User: The target is a CULT domain-containing protein, or one domain of it: MKNDKTQHKHDNEDGSPVALDHNDDLPATIVEPDTLSRLVPQLKNSKSLKETPRIICKACHFTITSPLFLISVGQSAYHVFTNPSGMTFDVQTFDIASGCIVSGTFTDHFSWFPGYQWQYAYCEGCGEHLGWHYKKGKEQDEGSAEGPRFFALITDHLTFQN

The starting design is a 63-residue minibinder: MSEDEEELFDFDGLIIYYDKKTGKYQLEETKRRTKSRYPKRDIDIILKKLGLKQNEDGSLEVI

Folding the sequences together gives this model.
């Protein structure tokens, strides 16, 4: 499935642009549980998260993350970005993606999230490119692990498993 | 889980539950070989989402 979000098609192959995220949040209507699943005190009433939903790699089914880990970055957990080559990605942002392996040096080159550097993130099970791992960028020196960080994962490469 | 344990969270090898006999929250991780899949940062994030924190002795308590 290519760019499945036809309502946001951007066919600029000249790309360059940091196509900034949608500054406007969606009140929205997400098909998955989102920030509401982060209301921890209410979880005790459900007695159990034994069947915590899983988001898995579509190609190999390795467990990647969960809707419980979905977070908003820049007012939304959902973003549509286009890279310099003109490829458009529908991504969701997570604070934890334990099934990803990250690779490469962090860079701010064409970063979609101002102030953040990124590196590639891949599926631990099969090596599929799943998206990017971001950290709040203080180039060099330290700022090492203390800044905020998150994953932006390509929706089309993931699927639910309950 | 026995009937004396109430599971609060079970995801990808990490389980957090309440032991009714001891009145304490517990965390267990199924390690692959000797490698943990969850660095402390991630565990702290998960515990906070559950309204818990981890003491130096490894025990869990309600925030």
């Amino acid at each position: 499935m290519k760019n499945d979000k036809t309502q946001h098609k951007h066919d600029n192959e000249d790309g360059s642009p940091v196509a900034l995220d949608h500054n406007d949040d969606l009140p929205a209507t997400i098909v998955e549980p989102d920030t509401l699943s982060r209301l921890v005190p209410q979880l005790k009433n459900s007695k159990s998260l034994k069947e915590t939903p899983r988001i898995i790699c579509k190609a190999c089914h390795f467990t990647i993350t969960s809707p419980l880990f979905l977070i908003s970055v820049g007012q939304s957990a959902y973003h549509v970005f286009t890279n310099p080559s003109g490829m458009t990605f529908d991504v969701q942002t997570f604070d934890i993606a334990s099934g990803c392996i990250v690779s490469g040096t962090f860079t701010d080159h064409f970063s979609w999230f101002p102030g953040y550097q990124w590196q590639y993130a891949y599926c631990e099970g099969c090596g599929e490119h799943l998206g990017w791992h971001y950290k709040k960028g203080k180039e060099q020196d330290e700022g090492s692990a203390e800044g905020p960080r998150f994953f932006a994962l390509i929706t089309d490469h993931l699927t639910f498993q309950n | 889980m026995s009937e004396d344990e109430e599971e609060l969270f079970d995801f990808d090898g990490l389980i957090i539950y309440y032991d009714k006999k001891t009145g304490k929250y517990q965390l267990e991780e199924t390690k692959r070989r000797t490698k943990s899949r969850y660095p402390k940062r991630d565990i702290d994030i998960i515990l906070k989402k559950l309204g818990l924190k981890q003491n130096e002795d490894g025990s869990l308590e309600v925030i």

What does the site look like?

Advisor: The binder's first strand runs along a target loop and sets Phe11 among the target's Thr52, Arg54, Thr63, Thr65, Ser66 and Phe69. The binder's helix covers the target's nonpolar Leu68, Phe69 and Ile96, beside the charged Asp95 and Arg149. A binder loop reaches the target's Ser98 and Glu124. All structures and binding changes here are computed predictions, not observations.

User: Is there any binding benefit from changing the binder's arginine 37 to isoleucine and lysine 49 to histidine?

Advisor: None; the pair is a predicted liability. Ile37 loses arginine's hydrogen bond to target Ser98 and salt bridge to Glu124. His49 hydrogen-bonds to target Leu68 and Asp95 but gives up the Asp95 salt bridge. Lost charge pairing at either position may be responsible.

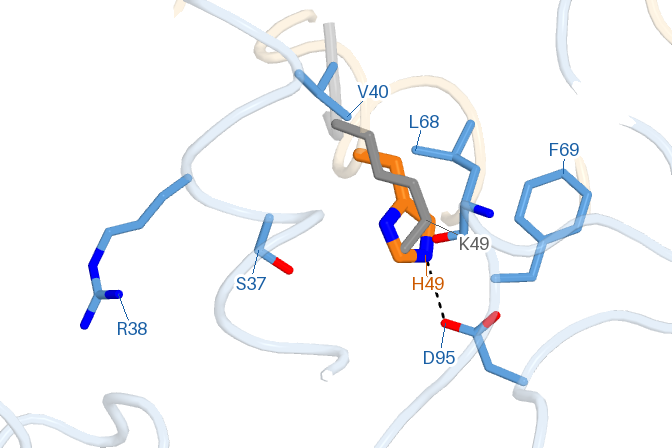
Lysine 49 to histidine near target Leu68, Phe69 and Asp95, with the old side chain gray, the new one orange and target residues blue. Throughout, dashed lines are the polar contacts of just the one model drawn; the discussion ignores those that don't recur across predictions.

User: Does phenylalanine 9 to tyrosine with lysine 49 to isoleucine make a stronger binder or a weaker one?

Advisor: A weaker one, as modelled. Position 9 moves from target Leu68 to Leu43. Ile49 still touches target Phe69 but loses Leu68 and the Asp95 salt bridge. The binder's Arg41 takes over that bridge, apparently without making up the difference.

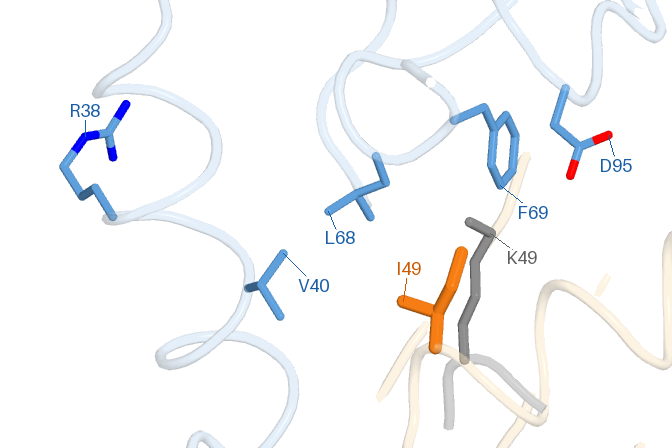
Lysine 49 to isoleucine, near target Leu68, Phe69 and Asp95.

User: Would aspartate 10 to isoleucine with isoleucine 45 to tryptophan change binding?

Advisor: Yes, predicted binding weakens. Ile10 pairs backbones with target Thr52, and Trp45 spreads from target Ile96 onto Phe69 and Asp95. However, the binder's Arg41 loses its hydrogen bonds to the target backbone and Lys49 leaves target Leu68, suggesting that the large ring disturbs its neighbors.

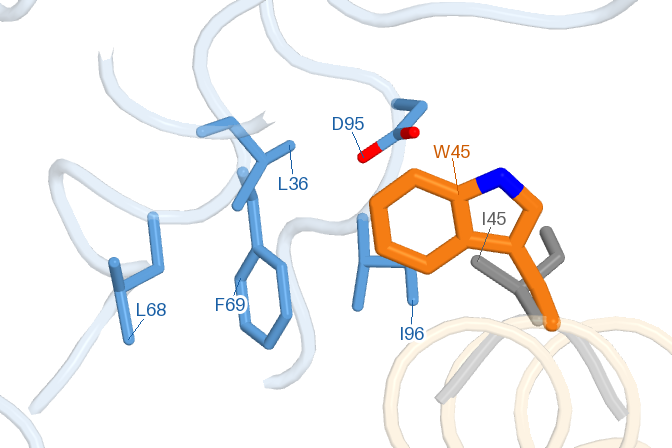
Isoleucine 45 to tryptophan, near target Phe69, Asp95 and Ile96.

User: Any benefit from isoleucine 45 to methionine with lysine 48 to tryptophan?

Advisor: No predicted benefit, and no harm. Met45 rests against target Asp95 instead of Ile96, while position 48 makes no lasting contact either way. The binder's Arg41 again loses its hydrogen bonds, perhaps offset by one from Asp10's backbone to target Thr52.

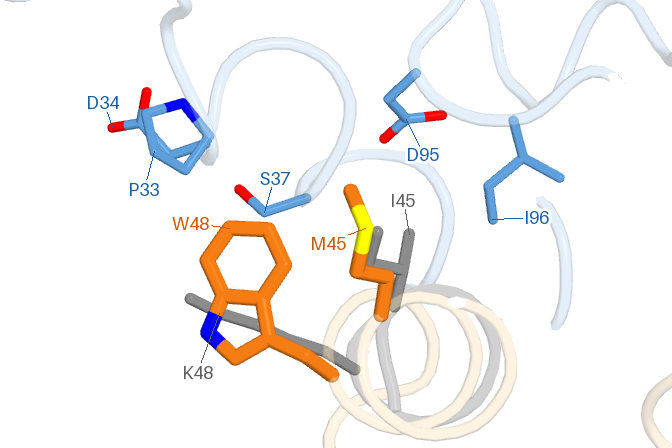
Isoleucine 45 to methionine and lysine 48 to tryptophan, with target Ser37, Asp95 and Ile96.

User: Is the variant with glutamate 7 to arginine and arginine 41 to alanine stronger or weaker?

Advisor: Neither; it is expected to bind equivalently. Position 7 moves its backbone hydrogen bond from target Ser48 to Leu49. Ala41 loses arginine's hold on target Asp95 and Arg149, while the binder's strand gains contacts with target Thr52 and Phe69. Arg41 seems dispensable, at least in this combination.

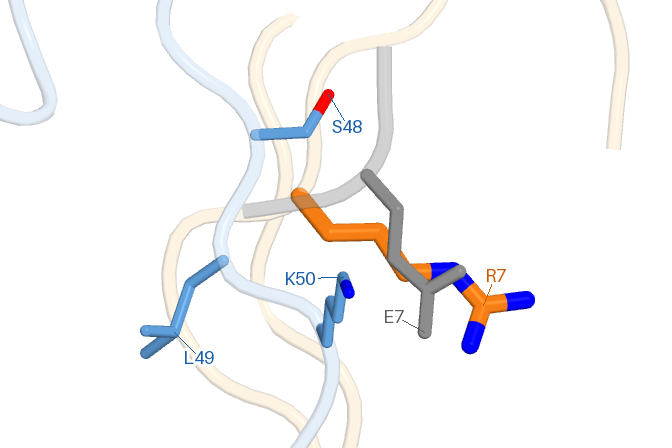
Glutamate 7 to arginine, beside target Ser48, Leu49 and Lys50.

User: Would phenylalanine 9 to tyrosine alone make a difference?

Advisor: Essentially none is predicted. The ring trades target Leu68 for Leu43 and the binder shifts. Its Asp10 gains a backbone hydrogen bond to target Thr52, while Phe11 loses target Arg54, Thr63 and Thr65. These changes may cancel.

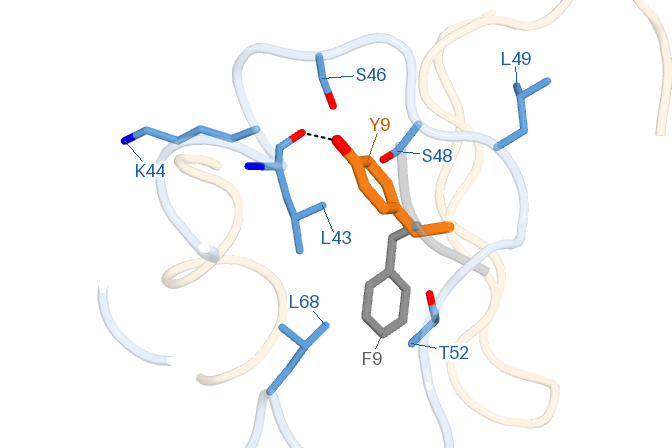
Phenylalanine 9 to tyrosine, near target Leu43, Thr52 and Leu68.

User: Does binding gain from phenylalanine 11 to arginine?

Advisor: No, it is predicted to suffer. Arg11 hydrogen-bonds to the backbone of target Thr52, but gives up the ring's broad packing and brings a positive charge near target Arg54. Both probably count against it.

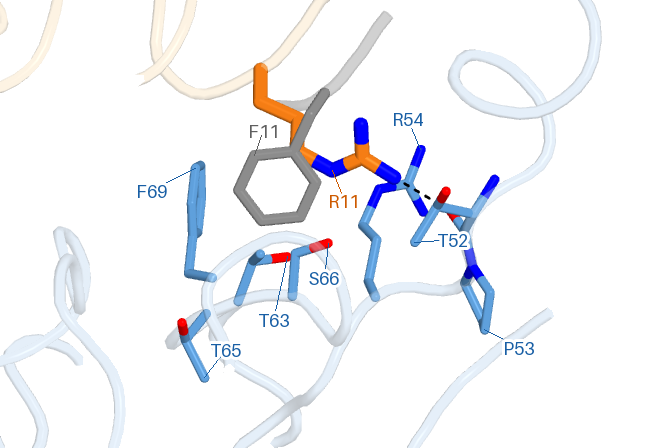
Phenylalanine 11 to arginine, among target Thr52, Arg54 and Phe69.

User: Stronger or weaker with lysine 48 to arginine and lysine 49 to serine?

Advisor: Weaker, by prediction. Position 48 still has no stable partner. Ser49 loses lysine's packing against target Leu68 and Phe69 and its salt bridge to Asp95, and the binder's Phe9 also leaves Leu68. The short serine is the likelier cause, though it is not isolated.

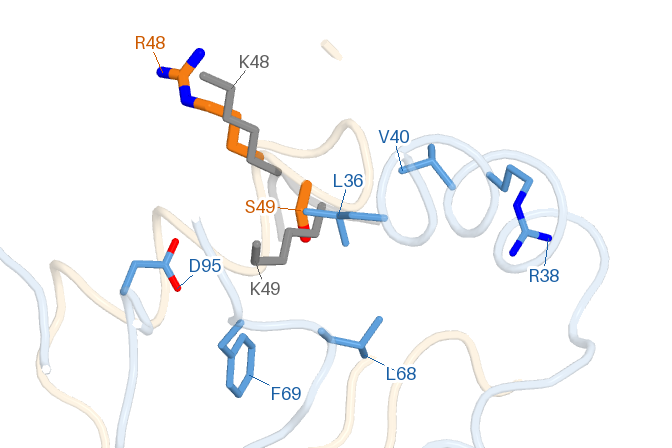
Lysine 49 to serine and lysine 48 to arginine, with target Leu68, Phe69 and Asp95.

User: Would isoleucine 45 to tryptophan by itself alter binding?

Advisor: Yes, predicted binding is far weaker. Ile45 sits against target Ile96, but this variant cannot be placed reliably, so there are no new contacts to interpret. Crowding is plausible, although the ring does find room when Ile10 accompanies it.

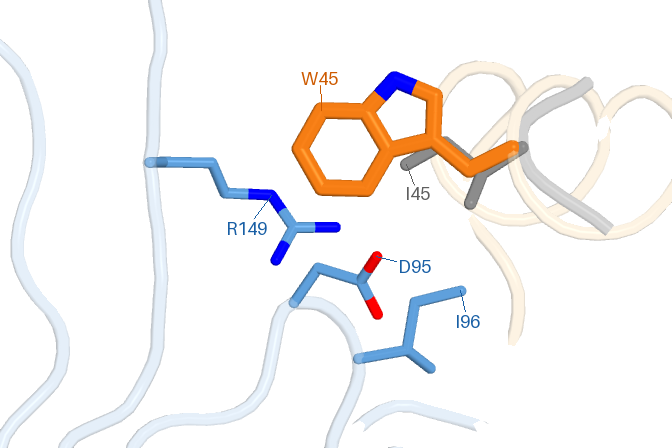
Isoleucine 45 to tryptophan, with target Asp95, Ile96 and Arg149.

User: Any benefit from phenylalanine 11 to leucine with threonine 34 to serine?

Advisor: Yes, a predicted benefit, and this replaces the starting design as the best design so far. Leu11 keeps target Thr52, Arg54 and Thr63 but releases Thr65, Ser66 and Phe69. Loop position 34 has no steady partner before or after. The binder's Glu6, Phe9 and Asp10 gain contacts with target Ser46, Phe69 and Thr52, respectively, so the strand may sit better. Neither replacement can be credited alone.

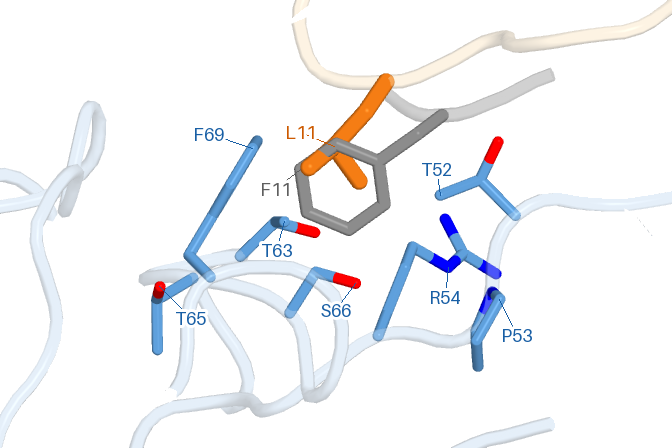
Phenylalanine 11 to leucine, among target Thr52, Arg54 and Thr63.

User: Against that design, is leucine 11 to phenylalanine with lysine 49 to histidine stronger or weaker?

Advisor: Neither; the computed binding is about equal. The binder shifts, and Phe11 regains target Thr65, Ser66 and Phe69 while losing Arg54. His49 keeps target Leu68 and Phe69 but exchanges the Asp95 salt bridge for packing and a hydrogen bond. Leu11 and Lys49 stay.

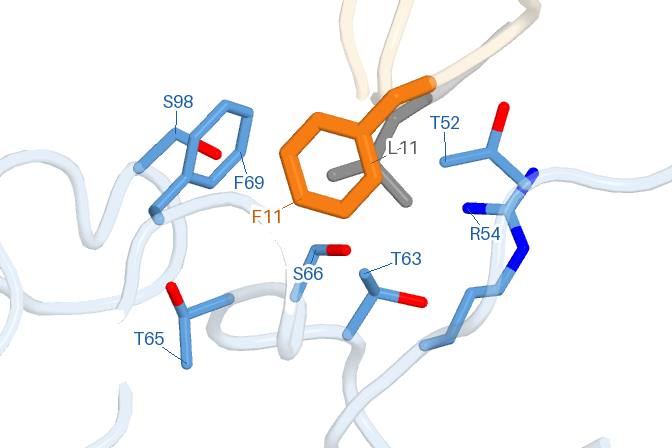
Leucine 11 to phenylalanine, among target Thr52, Thr65, Ser66 and Phe69.

User: Would phenylalanine 9 to asparagine with arginine 37 to lysine bind any differently?

Advisor: Yes, far more weakly in the prediction. Beforehand, Phe9 touches target Thr52, Leu68 and Phe69, and Arg37 pairs with target Glu124. The variant has no trustworthy bound structure. A small polar residue may suit Phe9's largely nonpolar patch poorly, but Lys37 could also contribute.

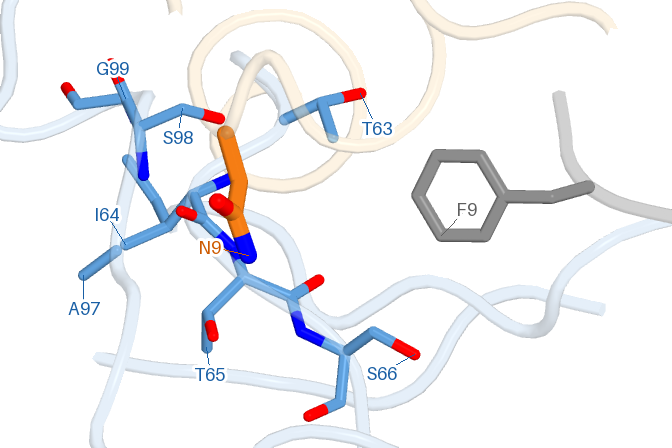
Phenylalanine 9 to asparagine, with the variant laid onto the earlier design's pose and target Thr63, Ser66 and Ser98 drawn.

User: Is anything gained from lysine 49 to arginine?

Advisor: No, it is a large predicted liability. Arg49 keeps the salt bridge to target Asp95 and the hydrogen bond to Leu68's backbone, but leans on target Leu36 instead of Leu68 and Phe69. The binder's Glu6 and Asp12 also lose target Ser46 and Ser98, respectively. Positive charge alone appears insufficient here.

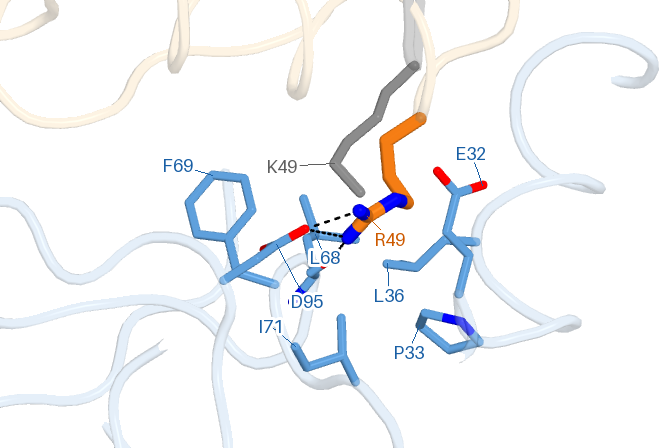
Lysine 49 to arginine, near target Leu36, Leu68, Phe69 and Asp95.

User: Which describes lysine 35 to isoleucine with arginine 41 to lysine: stronger or weaker?

Advisor: Much weaker, as computed. Position 35 has no lasting contact in either form. Lys41 loses arginine's hydrogen bonds to the backbone of target Asp95 and Arg149 and sits near Arg149's positive charge. Repulsion without those bonds could explain why it fares worse than the Ala41 variant, though Ile35 may also affect the loop.

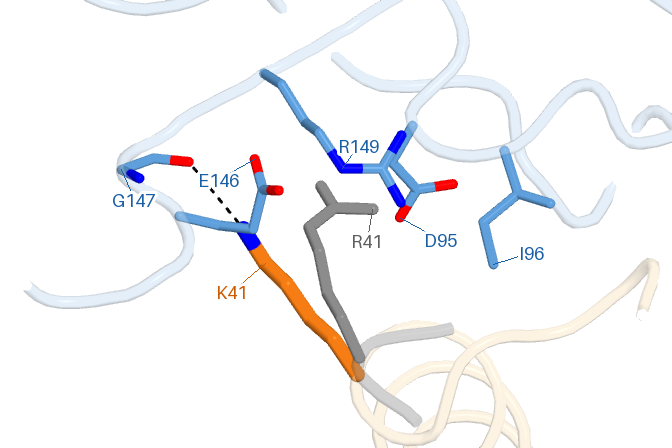
Arginine 41 to lysine, near target Asp95 and Arg149.

User: Would serine 36 to arginine change binding?

Advisor: Yes, predicted binding strengthens, making this the best design so far. Ser36 has no stable partner, whereas Arg36 hydrogen-bonds to the backbone of target Ser98 and Cys100, lies against Ile101 and forms a salt bridge with Glu124. Its length and charged tip seem well matched to this patch. As the binder shifts, its Arg37 releases target Glu124, Ser34 hydrogen-bonds to that glutamate, and Arg33 meets target Phe62.

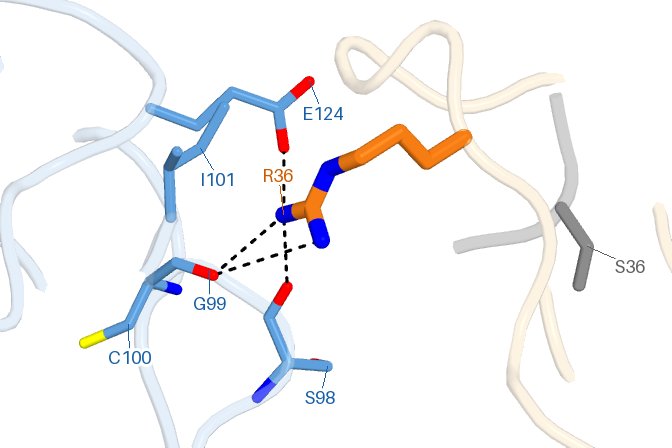
Serine 36 to arginine, with the old binder laid onto the new pose, near target Ser98, Cys100, Ile101 and Glu124.

User: Any benefit now from serine 34 to threonine?

Advisor: None; the modelled binding drops. Thr34 touches target Phe62 and Glu124 but loses serine's hydrogen bond to Glu124. The added methyl group may keep the hydroxyl from lining up.

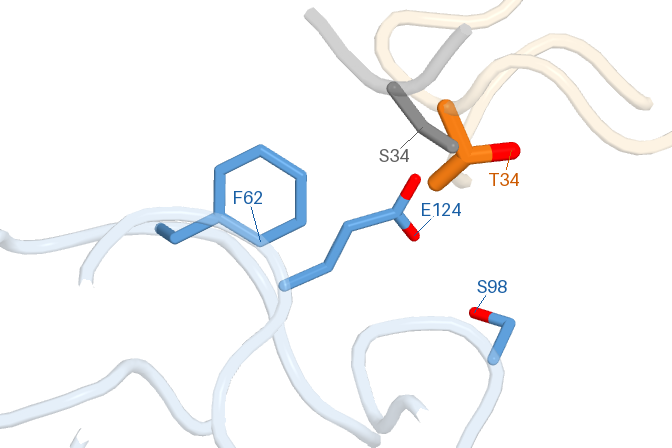
Serine 34 to threonine, near target Phe62, Ser98 and Glu124.

User: Stronger or weaker with arginine 32 to proline and arginine 36 to serine?

Advisor: Weaker, by prediction. Arg32 only grazes target Ser98, and Pro32 makes no lasting contact. Ser36 merely brushes target Glu124, giving up arginine's whole network. That loss probably dominates, although proline could also reshape the loop.

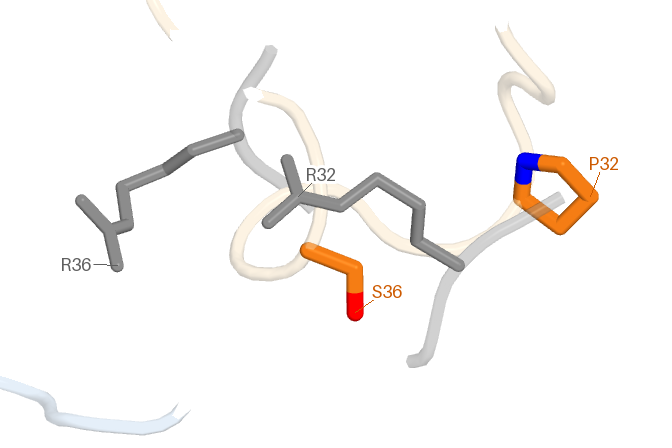
Arginine 36 to serine and arginine 32 to proline, with the old binder laid onto the new pose and no target residue close enough to draw.

User: Would phenylalanine 9 to leucine with leucine 11 to tryptophan bind differently?

Advisor: Yes, it is predicted to bind more strongly, and both replacements are kept. Leu9 retains target Thr52 and trades Leu68 and Phe69 for Leu43. Trp11 keeps leucine's contacts with target Thr52, Arg54 and Phe69, extends across Thr63 through Ser66, and hydrogen-bonds to Ser98. The binder's Asp12 gains a salt bridge to target Arg54. The smaller leucine may make room for the larger ring, but their effects are not separated.

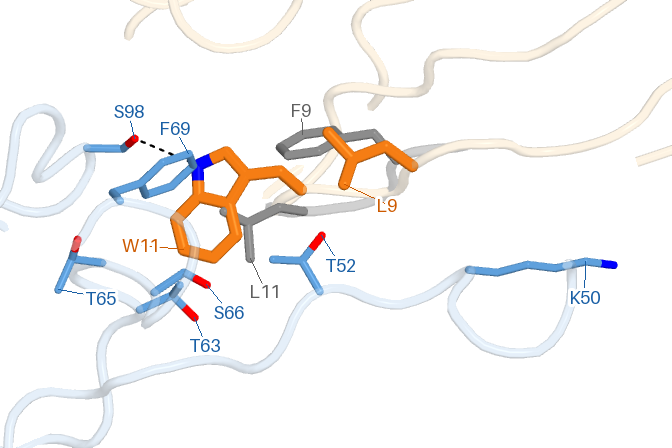
Leucine 11 to tryptophan and phenylalanine 9 to leucine, among target Thr52, Thr63, Phe69 and Ser98.

User: Which design is best overall?

Advisor: That last variant, which carries Leu9, Trp11, Ser34 and Arg36 and has a confidently modelled interface. It is predicted to bind far better than the start: MSEDEEELLDWDGLIIYYDKKTGKYQLEETKRRSKRRYPKRDIDIILKKLGLKQNEDGSLEVI

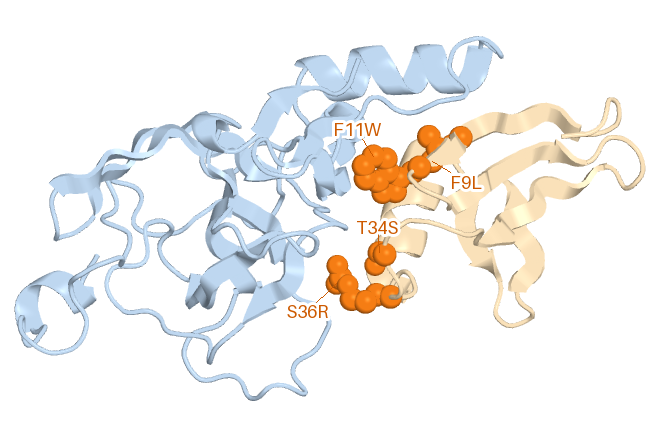
The whole final complex, with the target pale blue, the binder pale orange and side chains that differ from the start as orange spheres.

User: What does this target want from a binder?

Advisor: On the binder's strand, the predictions favor a nonpolar residue at 9 and broad, uncharged packing at 11, best met by leucine and tryptophan together. Alongside them, position 10 pairs backbones with target Thr52, and Asp12 meets target Arg54.

In the loop, they favor arginine at 36, reaching target Ser98, Cys100 and Glu124, supported by serine at 34. On the helix, they favor a moderately sized nonpolar residue at 45, such as isoleucine against target Ile96, and lysine at 49, which both packs against target Leu68 and Phe69 and pairs with Asp95.

They argue against arginine at 11 or 49, tryptophan at 45, and threonine at 34 once Arg36 is present. Asparagine at 9, lysine at 41, and serine or isoleucine at 49 also look unfavorable, though each appears only alongside another replacement.